Researcher: The target is a PIN domain-containing protein from the Microgenomates group: MDRVVLDTDTLIDYSKGYAPWIDTAMQTGSIRPVLPTIVIAEFFASKTLDDPYEIEVADRTFALFDRQDLTEPIAKTLGGLLRHKTYPVGAGTADLIIAATALSLQAPLATRNTAHFRSIPGLAFFPKVLP

The starting binder is an antibody Fv, numbered sequentially along each chain: VH: QVQLQESGPGLVKPSETLSLTCAVSGYSIRFNGAWGWIRQPPGKGLEWIGSIVNTIITSYNPSLKSRVTISVDTSKNQFSLKLSSVTAADTAVYYCAGGRGSGDTFENWGQGTLVTVSS VL: QSVLTQPPSVSAAPGQKVTISCSGSSSNIGRYEVSWYQQLPGTAPKRLIYDNNKRPSGIPDRFSGSKSGTSATLGITGLQTGDEADYYCGTYGKGKVMVFGGGTKLEIK

This is the structural model for those sequences.
Amino acid sequence: MDRVVLDTDTLIDYSKGYAPWIDTAMQTGSIRPVLPTIVIAEFFASKTLDDPYEIEVADRTFALFDRQDLTEPIAKTLGGLLRHKTYPVGAGTADLIIAATALSLQAPLATRNTAHFRSIPGLAFFPKVLP
Amino acid sequence: QVQLQESGPGLVKPSETLSLTCAVSGYSIRFNGAWGWIRQPPGKGLEWIGSIVNTIITSYNPSLKSRVTISVDTSKNQFSLKLSSVTAADTAVYYCAGGRGSGDTFENWGQGTLVTVSS
Amino acid sequence: QSVLTQPPSVSAAPGQKVTISCSGSSSNIGRYEVSWYQQLPGTAPKRLIYDNNKRPSGIPDRFSGSKSGTSATLGITGLQTGDEADYYCGTYGKGKVMVFGGGTKLEIK
């Protein structure tokens, strides 16, 4: 069972039903999705999460995945990206943390925007999400 | 592709409980999803009755909440509506609808079933 | 009265364009994405637009949606007689309840 790191847009797509491949892959055991906790922070930025029903739904959704905190090894990987400036112009901090998580875990990143990340050396991508 | 089909009695007596089942095919309802019931009285608009999200989290139309129960049978891949204490005002076409994702906005609809409340 | 307000009817000639408005509040359209549904006579509703402005596969690009503040708009260009139907907006609101507009009857004259 191979790990796949999810970015924020992929988690949002999953919550909306636009990434059914995640359910299929978990059911068959072909992949193990990993959710960086910075993705949780971005997801919780929506004002819809002021609603207790939305919080409960979100928490149940997160519970489906292995959550991955920004650990010291991942932080050191992030530091390397920053030191060598090997990331696209305009990349946000959350994107870099997500990429560093994928690199440190030696796992591909599932994203619908591979162009956003492709300048990062060593970063592999999970095949495109089916609509 | 996800397909939905309503089933249940077309005639219900006043004061009794209206009970409908929706069979889902092409997707397991135990996965991330939202599944709901919408009704439409003859010649009128759509009224959401309630939904169940990820098999357990329910929300109901506040005007109907005291009379509505929505439940899931994962072994049969079905979800159900019970509406108690019906009156003629509950006569409507009843649709089940839903789809993948906890935030679904009724991607898929059943064909609808008319339920008449009459003695 | 519907939480989301739509005009009761609109009409236009074949080939023309029409817009259908949907007015809500900060607790529904202001926070949640809007969907639009077409209901042809005698049929179940079909989702035309989701996430404010996205079309499901198979929906022609002459259908469009937009949202600004607490209002949403469905646009239909190149009107065809087969577009004669009832159109509903829908969204989530406070308490995670789903709300629909009252519906707009589109007449093609």

Where do they meet?

Modeller: On a mostly helical surface, around target residues 14–27 and 47–61. I call binder residues heavy or light. All structures and binding outcomes here are computed predictions, not assay results.

Researcher: With the start as the reference, how would heavy I57D and S102F change the interaction?

Modeller: They are predicted to weaken it greatly. Heavy Ile57 rests against target Glu56, Val57 and Arg60, while heavy Ser102 hydrogen-bonds to target Ser15's backbone. The candidate has no reliable pose; lost packing or added bulk could be responsible.

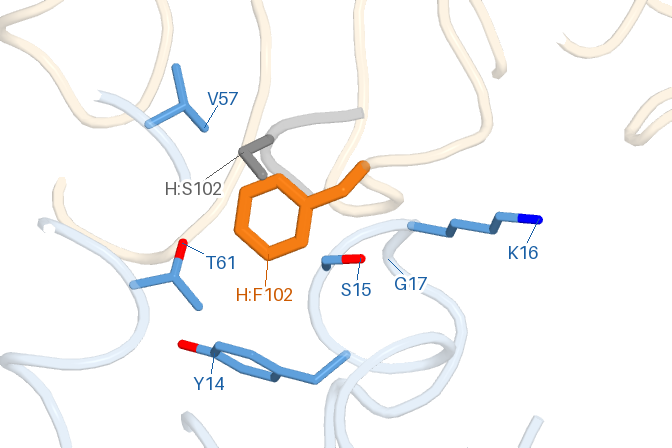
Heavy S102F is overlaid on the reference pose near target Ser15 and Lys16, with the old side chain gray, the new orange and the target blue. Dashes in these pictures mark polar contacts in a single prediction; the text counts only contacts that most of the models share.

Researcher: Does heavy G99L make the binder more or less effective?

Modeller: Far less effective, by prediction. Heavy Gly99, in CDR-H3, has no stable target contact, yet with leucine the binder cannot be placed confidently. The loop may need glycine's compactness or flexibility.

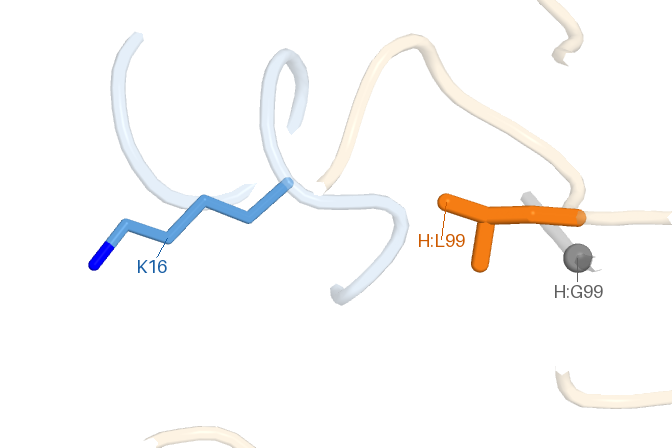
Heavy G99L is shown with target Lys16.

Researcher: After heavy G101S and light D51Y, how well does it bind?

Modeller: Much less well, the predictions suggest. Heavy Gly101 grazes target residues 14–17. Light Asp51 forms a salt bridge with target Lys16 and a hydrogen bond to target Tyr18. Tyrosine removes that charge, but no trustworthy pose emerges, and either swap could be responsible.

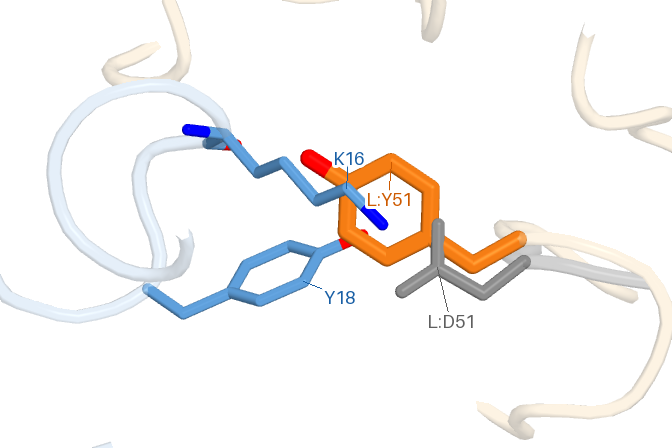
Light D51Y is overlaid on the reference pose beside target Lys16 and Tyr18.

Researcher: Would it bind better or worse after heavy N54L?

Modeller: Better, as modelled, so this becomes the reference. In CDR-H2, heavy Asn54 hydrogen-bonds to target Arg60 through its backbone. Leucine packs against that arginine, probably suiting the hydrocarbon stretch of its side chain.

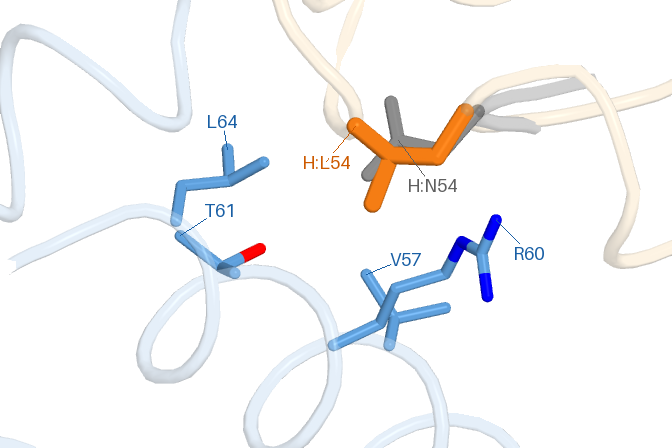
Heavy N54L is shown with target Val57, Arg60, Thr61 and Leu64.

Researcher: What's the binding outcome of heavy I56R with light E33D?

Modeller: A predicted improvement, and both carry forward. Heavy Arg56 lies against target Arg60 as isoleucine does, despite their like charges. Light Asp33 keeps glutamate's salt bridge to target Lys16 with a shorter side chain. These contacts don't explain the gain.

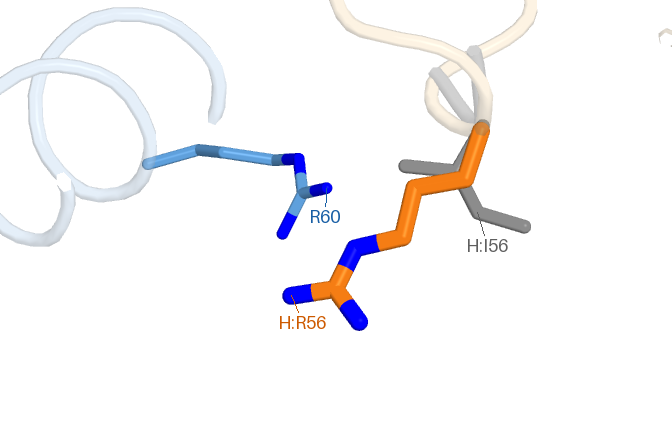
Heavy I56R appears beside target Arg60.

Researcher: Is binding better after heavy S59A and light G93H, or not?

Modeller: No, it's computed to be far worse. Heavy residue 59 contacts target Tyr53 either way. Light Gly93 brushes target Asp51, whereas histidine finds no lasting partner. Hydrogen bonds to target Ser15, Lys47 and Tyr53 disappear elsewhere, suggesting that one or both swaps shift the loops.

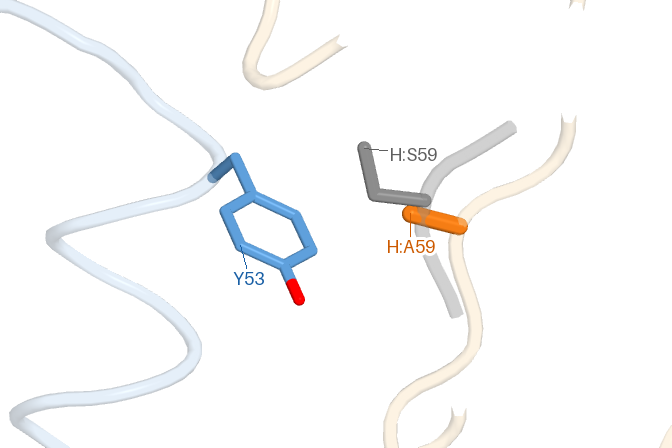
Heavy S59A appears beside target Tyr53.

Researcher: How would heavy L54E and light Y50H change the interaction?

Modeller: They are expected to weaken it sharply. Heavy Leu54 offers target Arg60 packing and, in this reference, a backbone hydrogen bond; glutamate hardly reaches it, despite the opposite charge. Light His50, in the framework, keeps tyrosine's contact with target Tyr18 and adds a hydrogen bond. That points toward the lost leucine, without isolating it.

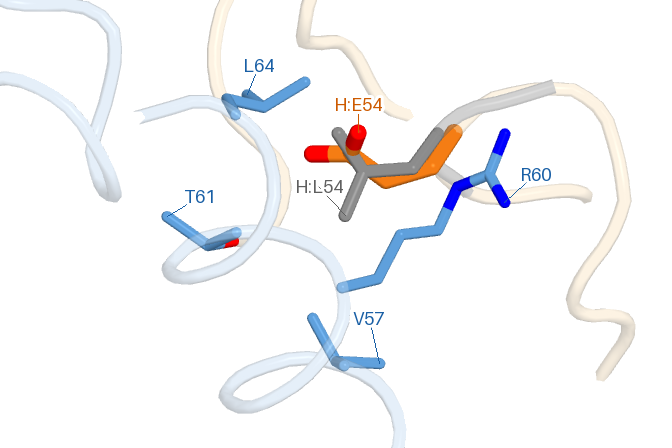
Heavy L54E is shown with target Arg60 and Thr61.

Researcher: Does heavy R56D make the binder more or less effective?

Modeller: About equally effective, by prediction, so the reference keeps arginine. Aspartate replaces packing and a like-charge encounter with a salt bridge to target Arg60. Heavy Tyr27 also takes over from heavy Asn32 in hydrogen-bonding to target Asp23. Either these changes offset each other, or charge matters little here.

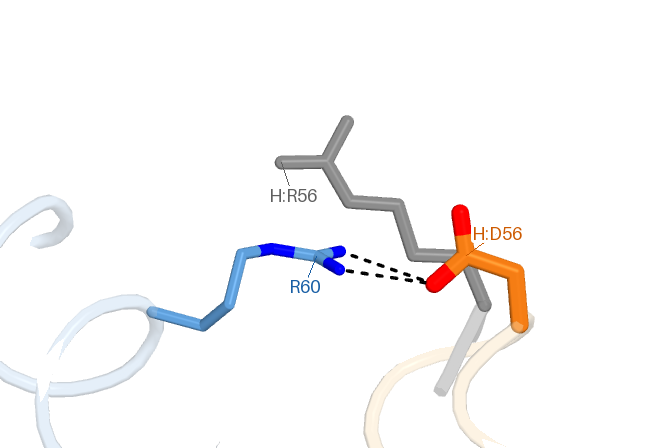
Heavy R56D appears beside target Arg60.

Researcher: After heavy V53G, how well does it bind?

Modeller: Far less well, as modelled. Heavy Val53 makes a hydrophobic contact with target Val57 that glycine cannot supply. Its neighbours change too: heavy Thr55 replaces heavy Arg56 against target Arg60, and heavy Ile57 loses its backbone hydrogen bond to target Tyr53. Valine probably helps seat CDR-H2.

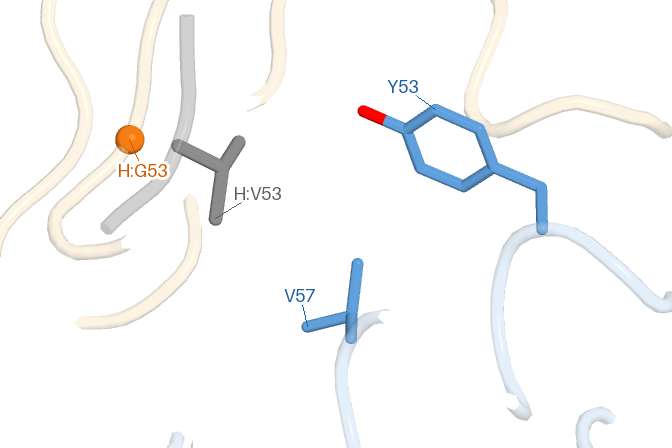
Heavy V53G is shown with target Tyr53 and Val57.

Researcher: Would it bind better or worse after heavy N32G?

Modeller: Much worse, according to the prediction. Heavy Asn32, in CDR-H1, nestles against target Tyr14 and hydrogen-bonds to its backbone, while its own backbone bonds to target Asp23. Glycine holds none of this, and new contacts elsewhere with target Asp23 apparently cannot compensate.

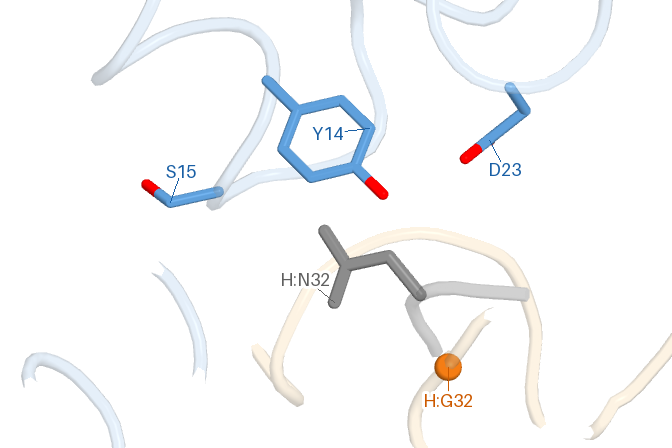
Heavy N32G is shown with target Tyr14, Ser15 and Asp23.

Researcher: What's the binding outcome of heavy G101N?

Modeller: A large predicted reduction. Heavy Gly101 only skims target residues 14–17, but asparagine leaves no dependable pose. I infer that CDR-H3 has no room for a side chain there, or needs a backbone shape that favors glycine.

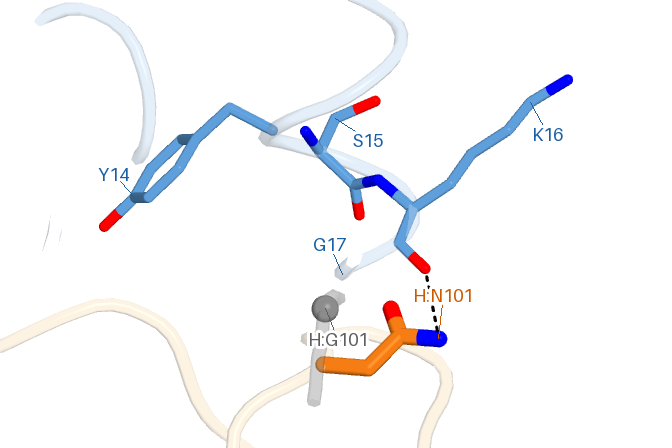
Heavy G101N is shown with target Tyr14 through Gly17.

Researcher: Is binding better after heavy R100K and G103L, or not?

Modeller: Better, yes, in the predictions, making this candidate the reference. Heavy Lys100 covers target Gly17 and Pro20 as arginine does. Heavy Leu103 keeps glycine's backbone hydrogen bond to target Ser15 and adds packing against target Ser15 and Lys16, although light Asp51 stops packing against target Tyr18. Leucine's added surface plausibly helps, but neither swap is isolated.

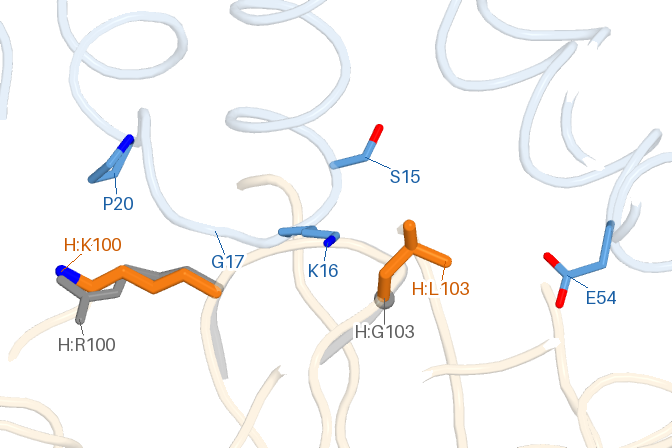
Heavy R100K and G103L are shown with target Ser15, Lys16, Gly17 and Pro20.

Researcher: How would heavy G101A and light D33L change the interaction?

Modeller: They are predicted to weaken it severely, leaving no credible pose. Leucine cannot reproduce light Asp33's salt bridge to target Lys16, and even alanine may be too large where heavy Gly101 passes the target. Either could account for it.

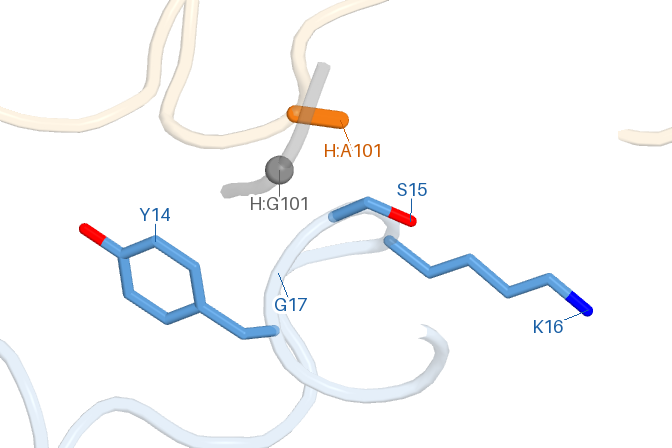
Heavy G101A is shown with target Tyr14 through Gly17.

Researcher: Do heavy Y27T and F31H make the binder more or less effective?

Modeller: Less effective, as computed. In CDR-H1, heavy Phe31 leans on target Asp23 and Gln27, while histidine merely brushes target Asp23 and Leu64. Threonine loses heavy Tyr27's faint contacts. Heavy Lys100 also leaves target Gly17 and Pro20 for a salt bridge with target Asp23. Reduced packing may explain the decline.

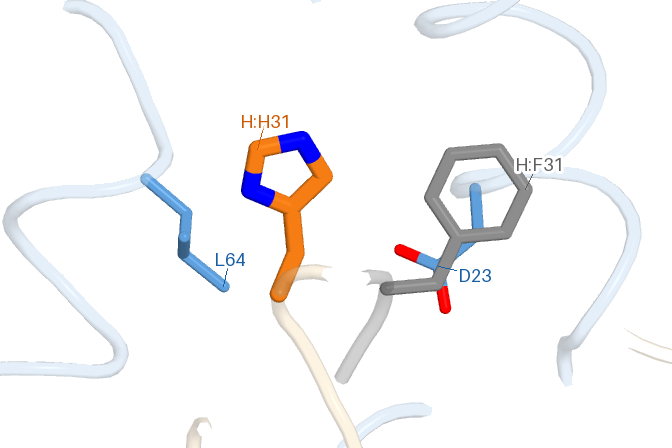
Heavy F31H is shown near target Asp23 and Leu64, with the reference overlaid on the candidate's pose.

Researcher: After heavy R56G and G101L, how well does it bind?

Modeller: It is expected to bind far less well, and its placement is uncertain. Glycine removes the side chain lying against target Arg60, while leucine adds bulk beside target residues 14–17. That fits the other swaps at heavy Gly101, though only asparagine is tested alone.

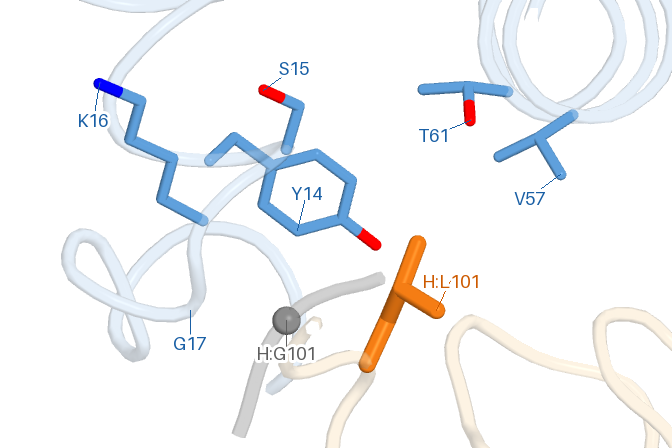
Heavy G101L is shown with target Tyr14 through Gly17, Val57 and Thr61.

Researcher: Which design is best overall?

Modeller: The one carrying heavy N54L, I56R, R100K and G103L with light E33D. Its modelled interface is confident, and it is predicted to bind far better than the start: VH: QVQLQESGPGLVKPSETLSLTCAVSGYSIRFNGAWGWIRQPPGKGLEWIGSIVLTRITSYNPSLKSRVTISVDTSKNQFSLKLSSVTAADTAVYYCAGGKGSLDTFENWGQGTLVTVSS VL: QSVLTQPPSVSAAPGQKVTISCSGSSSNIGRYDVSWYQQLPGTAPKRLIYDNNKRPSGIPDRFSGSKSGTSATLGITGLQTGDEADYYCGTYGKGKVMVFGGGTKLEIK

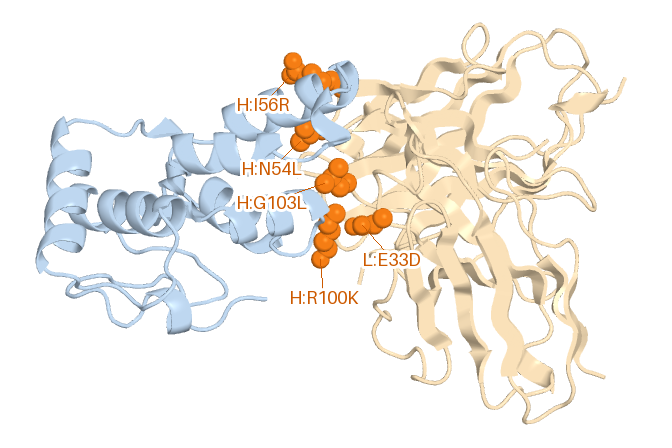
The final complex shows the target in pale blue, the binder in pale orange and side chains that differ from the start as orange spheres.

Researcher: What does this target want from a binder?

Modeller: Around target Tyr14 to Gly17, the predictions favor a close fit to the backbone. Heavy Asn32, Ser102 and Leu103 supply hydrogen bonds, with the leucine adding packing, and acidic side chains at light 33 and 51 pair with target Lys16.

Along target Val57 and Arg60, they favor hydrophobic side chains at heavy 53, 54 and 57, while heavy 56 accepts either charge. Heavy Phe31 provides aromatic packing against target Asp23 and Gln27. Light Arg31, Tyr32 and Lys96 engage target residues 47–54, though no swap tests them.

The predictions argue against replacing the glycines at heavy 99 and 101, stripping the side chains from heavy 32 or 53, and assuming that an opposite charge near target Arg60 improves on packing.